# A nanobody against a helical face of ClpC

The binder covered a mostly helical surface of ClpC, the ATP-binding subunit of the ATP-dependent Clp protease from Hymenobacter. Leucines and a tyrosine formed the middle of this patch, with arginines and glutamates around them. All structures and binding effects described here were calculated, and none was measured.

Target sequence: MFSFFRKKRPTPLVFSSGLLQVISTSRIEALRLDNDFVAVPHVVLAMLREEDTTVVPALEQLLVSPLLFEYRLASEVAGIRLTNKRPSPTARLPLTIELEDMIRQSYEVAALLEAPEVEALHVLLPMLRQTDSTAALAASEFGLTHNVLVEWLRREGA

Starting nanobody: QVQLQESGGGLVQAGGSLRLSCAASGSNLKLDPMGWYRQAPGKQRELVAVIYDKETFYADSVKGRFTISRDNAKNTVYLQMDSLRPEDTAVYYCNAYPSSRDGRIYWGQGTQVTVSS

Computed backbone of the complex, before any changes:
């Protein structure tokens, strides 16, 4: 028997309009900070710029200023370039391998949570789980960890 | 354009003190937060202290020994470093972020602090 059970393929998850906007804004953040790449910190900065419905309320509950968190994220990446040339304002920027991995993991997270779309939250969770990453270390200084975010979501989802 | 200029670095014996200054010039932007970072040879740059509004934050390695302060009228931030240790040897950088969130982060060029045993 060749294809012996036709497996019902789940409908491919798509990015929500909010996450698409966050990804678009992350390039703008990278250019603002004189980077020629998009990394995890730029995506978190974009979540703050777009007033993401998970990240901003979580910071408010933790009594963390979004501005102070932006400062810390920007301090980690500003001015770093992989090449000697300045990218054009319209050029696409390469994603770091770490960010590509987090985006890939976001589909798995959204599927496990039975979400109808991939949201910025589903990218943020694997970012925080990588506790030795720059973004996770910066977030932990403010008490924002993977466990804290999961507990926050459990309370808000109840 | 905003320029940050550090001063006050130098050579000091262990147990001694230094005071670093970082003056911002070239714009009317309100710079808040402002902070100090340091980078020792072969190490990653690390946070030392931040001042934001009326609050201060310190790395664990410097708590109780270093004090950050600011003169808001002059857009100048200070780092008082007491009870210095050889492991405090690094280039110290200040940075600043506009409270409007519409600008970039600004860095100084750094000032060398060397603590001899």

Residues are numbered sequentially along each chain, without an antibody numbering scheme. In the starting model, the binder's P33, Y37, V50, N95, Y97 and I105 surrounded target Y71, while its Y52 and F57 lay against target L68. From CDR3, Y97 hydrogen-bonded to target R32, R49 and E70, and R101 formed a salt bridge with E70. Each variant was built on and compared with the baseline, the best design up to that point.

## N95->D/R101->K/R104->K

These CDR3 edits were predicted to be severely damaging. D95 kept the hydrogen bond to target Y71 but lost the one to S75. R101 had touched target L67, paired with E70 and bonded to R49 through its backbone, whereas K101 held no stable contact. A new hydrogen bond from K104 to the backbone of target R32 apparently could not compensate, though no edit could be blamed individually.

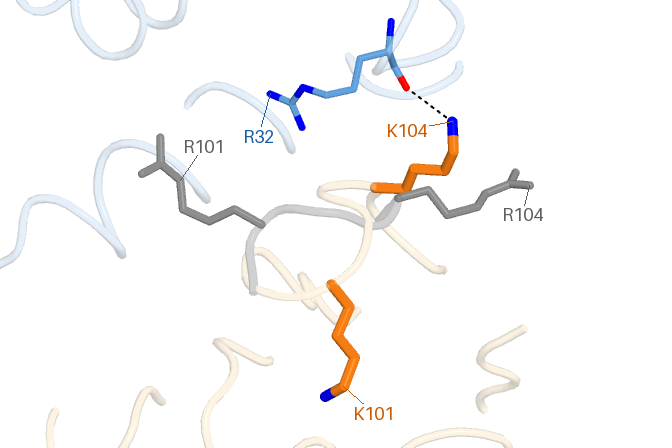
R101->K and R104->K near target R32, with the old binder laid onto the new pose, old side chains in gray, new ones in orange and target residues in blue. Each close-up shows one of several predicted models, with close polar atoms joined by dashes; the text goes by what most predictions agree on, which may be fewer bonds.

## R101->P

Proline here gave a far poorer predicted binder. All of the arginine's contacts with target R49, L67 and E70 disappeared. Proline has neither reach nor charge and restricts the backbone, any of which could explain the loss.

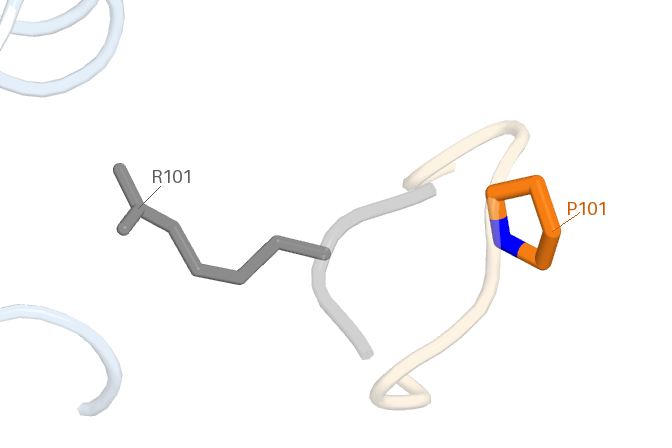
R101->P, with the old binder laid onto the new pose and no target residue near enough to draw.

## R101->W

Tryptophan was predicted to diminish binding sharply, and the complex could not be modelled reliably. Bulk thus seemed no substitute for arginine, whose flexible stem could lie against target L67 while its charged tip met E70.

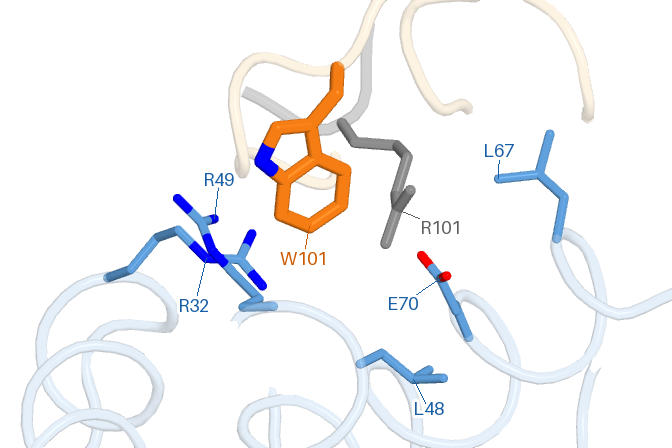
R101->W with target R32, L48, R49, L67 and E70.

## Y97->N/R101->K

This pair was computed to be highly unfavorable. The binding arrangement was too uncertain for new contacts to be read. Asparagine lacks the ring and reach with which Y97 had joined target L67 and Y71 to the charged rim, but the simultaneous loss of R101 left its share of the damage unknown.

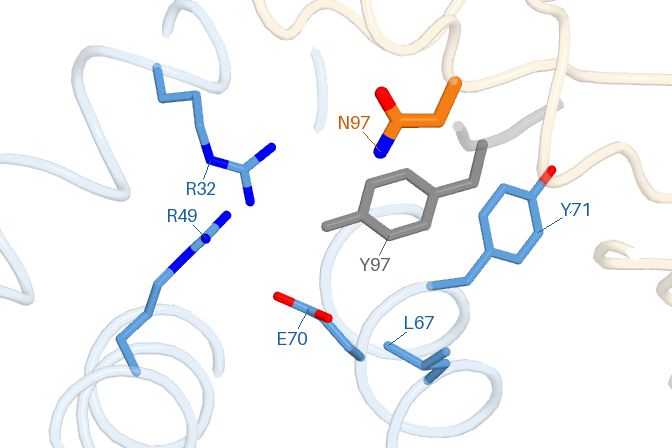
Y97->N with target R32, R49, L67, E70 and Y71.

## I105->V

Shortening this CDR3 side chain was predicted to be advantageous, and the variant became the baseline. Isoleucine had touched target Y71, A74 and S75, while valine rested against A74 and A78. A smaller hydrophobic group may have sat more comfortably beside these alanines.

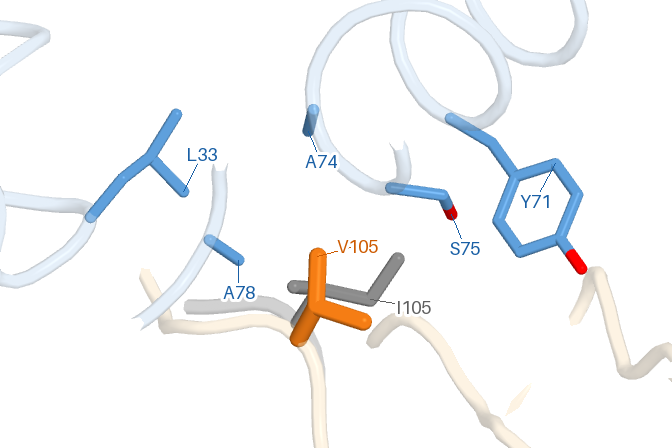
I105->V with target L33, Y71, A74, S75 and A78.

## K30->R/P33->L/E55->K

These CDR1 and CDR2 edits made a much poorer predicted binder, with no dependable placement on the target. Of the original residues, only P33 had made steady contact, against target L68 and Y71. Leucine may have crowded that spot, but the charge reversal at binder position 55 could also have contributed.

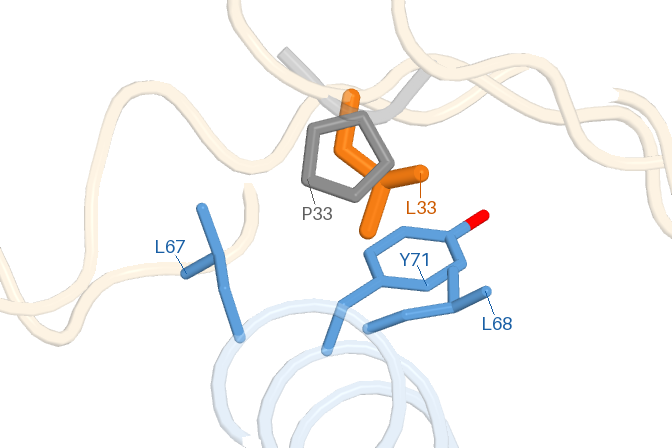
P33->L laid onto the earlier design's pose, with target L67, L68 and Y71.

## N95->D/S99->N

The pair was predicted to be strongly damaging. D95 retained the hydrogen bonds to target Y71 and S75, and N99 reached target L67, where serine had made no lasting contact. However, binder R101 shifted against target R49 and lost both L67 and its E70 salt bridge. That loss, or the cost of burying a charge at position 95, may have been responsible.

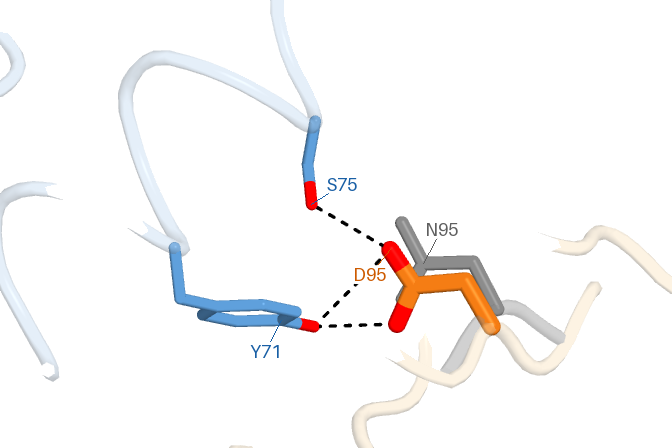
N95->D with target Y71 and S75.

## F57->H/S99->R

Together these edits were predicted to boost binding, and both entered the baseline. In CDR2, F57 had lain against target L68, whereas H57 touched F142 and hydrogen-bonded to the backbone of E141. R99 reached target L67 and formed a salt bridge with E70, despite approaching the like-charged R49.

Binder R101 meanwhile withdrew from R49, so R99 appeared to be assuming its role. Binder Y97 also gained contact with target R32 and A74. Either edit could have supplied the gain.

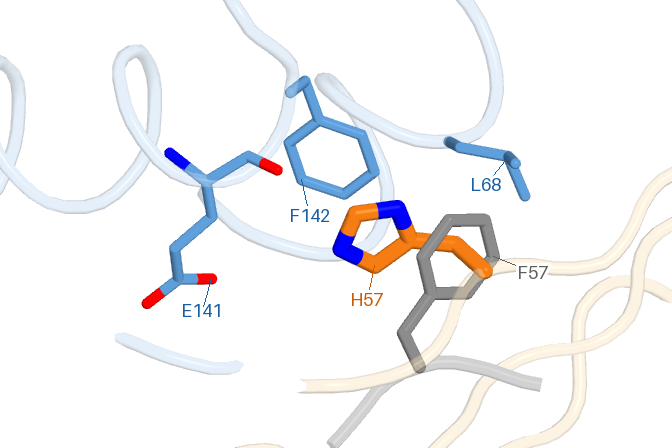
F57->H with target L68, E141 and F142.

## Y52->V/G103->A

This variant was computed to be very unfavorable. V52 still touched target L67 and L68, but A103 only grazed target R32, losing the backbone hydrogen bond that glycine had made. The binder's framework contacts shifted, and its H57 and N95 lost hydrogen bonds to target E141 and S75, respectively. CDR3 may have needed glycine's flexibility, although the edits were not separated.

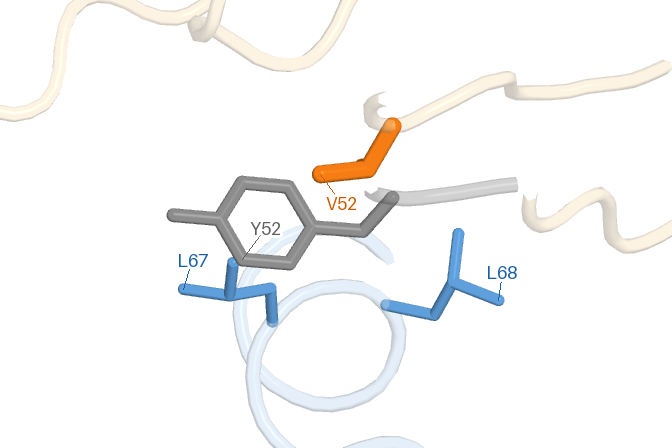
Y52->V with target L67 and L68.

## P33->I/Y52->A

These edits were predicted to be tolerated, with essentially no change, so the baseline stayed. I33 added target L67 to proline's contact with Y71, while A52 gave up L67 and merely brushed L68. Binder H57 lost its bond to target E141. The larger residue at 33 plausibly offset the smaller one at 52.

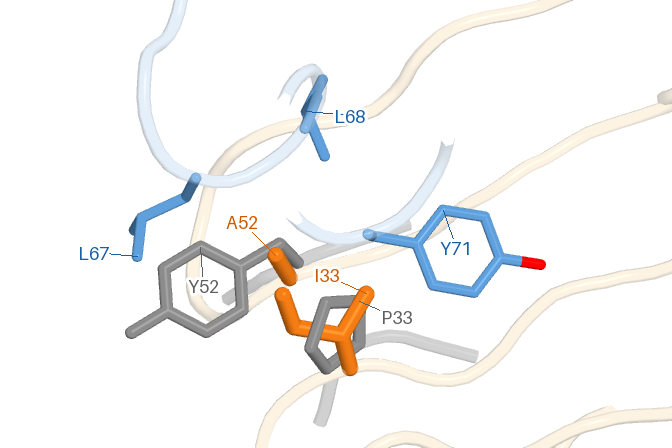
P33->I and Y52->A with target L67, L68 and Y71.

## P33->V

Valine alone yielded a poorer predicted binder. Like isoleucine, it added target L67 to the Y71 contact. Elsewhere, binder H57 lost its bond to target E141, and Y97 lost its packing against target R32 and its hydrogen bond to R49. With Y52 still present, valine may have nudged the binder out of position.

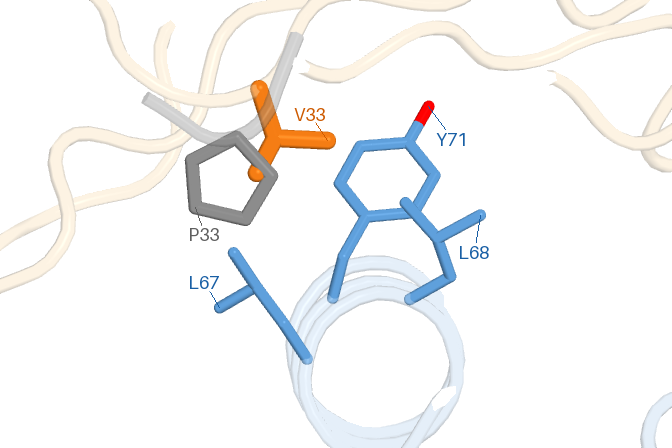
P33->V with target L67, L68 and Y71.

## P33->I/Y52->G/P98->D

This combination was computed to be favorable and became the baseline. Where proline had touched only target Y71, I33 spanned L67, L68 and Y71. G52 scarcely reached L68, but binder E55 now lay against it, suggesting that removing the ring let CDR2 settle closer.

D98 made slight contact with target R32, where proline had made none that lasted, and its negative charge may have suited that arginine. The backbone of binder R99 gained a hydrogen bond to target R49. The gain came despite losing the H57 bond to target E141 and Y97's packing against target R32, and could not be assigned to one edit.

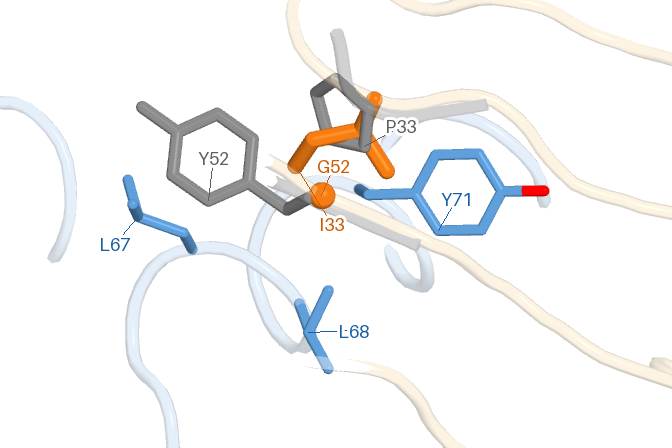
P33->I and Y52->G with target L67, L68 and Y71.

## D102->G

Glycine was predicted to be neutral and was not kept. Both residues only skimmed target R32, so the aspartate's charge probably contributed little.

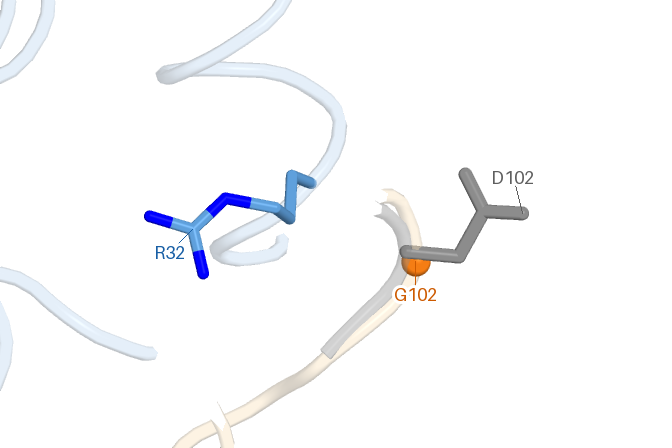
D102->G with target R32.

## R99->N/G103->Q/V105->T

These edits were predicted to diminish binding greatly, leaving no trustworthy model of the complex. They removed the arginine paired with target E70, replaced the glycine bonded to R32, and put a hydroxyl where valine had met A74, S75 and A78. Any of these could have unsettled CDR3.

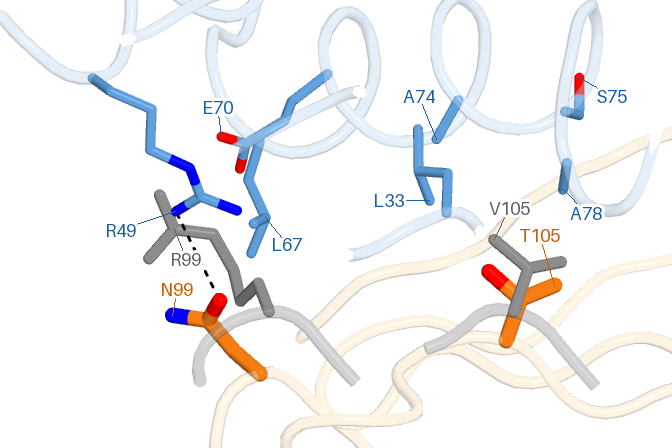
R99->N and V105->T with target L33, R49, L67, E70, A74, S75 and A78.

## T56->I/R99->K/D102->S

This set was predicted to be tolerated without improving on the baseline, and was not carried forward. I56 lost threonine's marginal contact with target L68, and S102 remained at the fringe of R32. K99 kept the L67 contact and the backbone bond to R49 but lacked the E70 salt bridge, suggesting that this particular charge pair was dispensable here.

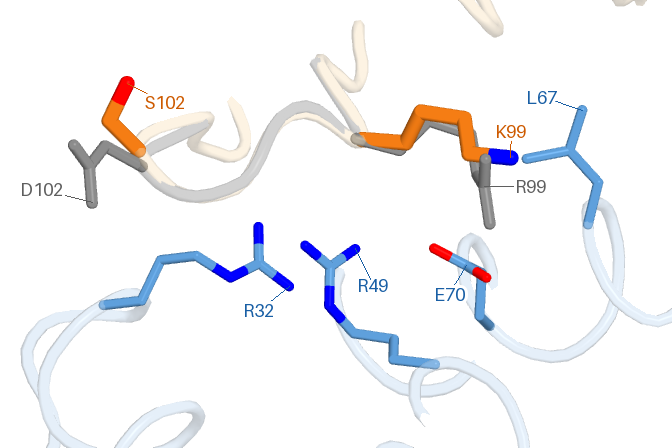
R99->K and D102->S with target R32, R49, L67 and E70.

## The final design

The best design carried P33->I/Y52->G/F57->H/P98->D/S99->R/I105->V. It was a far better predicted binder than the start, with a confidently modelled interface.

Final nanobody: QVQLQESGGGLVQAGGSLRLSCAASGSNLKLDIMGWYRQAPGKQRELVAVIGDKETHYADSVKGRFTISRDNAKNTVYLQMDSLRPEDTAVYYCNAYDRSRDGRVYWGQGTQVTVSS

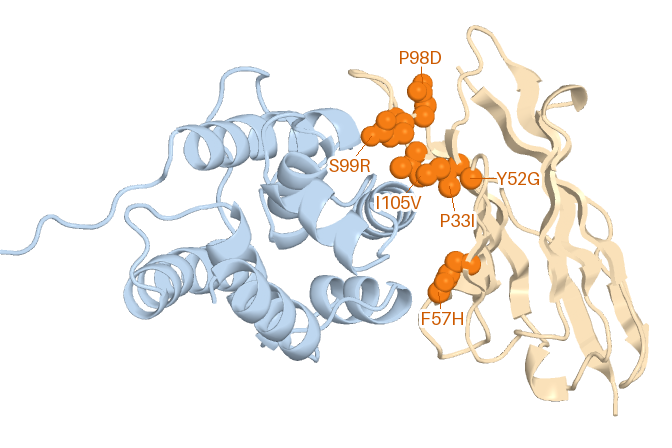
The final complex, with the target in pale blue, the binder in pale orange and side chains that differ from the start as orange spheres.

## What this target wants from a binder

The predictions favored hydrophobic cover for target L67, L68 and Y71, supplied by binder I33, V50 and framework Y37, with isoleucine at 33 succeeding alongside glycine at 52 and aspartate at 98. A compact valine at 105 suited target A74, S75 and A78, and H57 reached target F142.

At the polar rim, they favored keeping binder N95 bonded to target Y71 and S75, Y97 bridging target R32, R49 and E70, and G103 bonded to R32. A long, positively charged CDR3 side chain beside target L67 and E70 was a recurring feature, first R101 and later R99, where lysine was tolerated. Position 102 was permissive.

The predictions argued against replacing R101 when position 99 could not stand in for it, and against valine at 33 with Y52 retained. Aspartate at 95, asparagine at 97 or 99, and larger residues at 103 also fared badly, though only in combinations, so those warnings were less certain.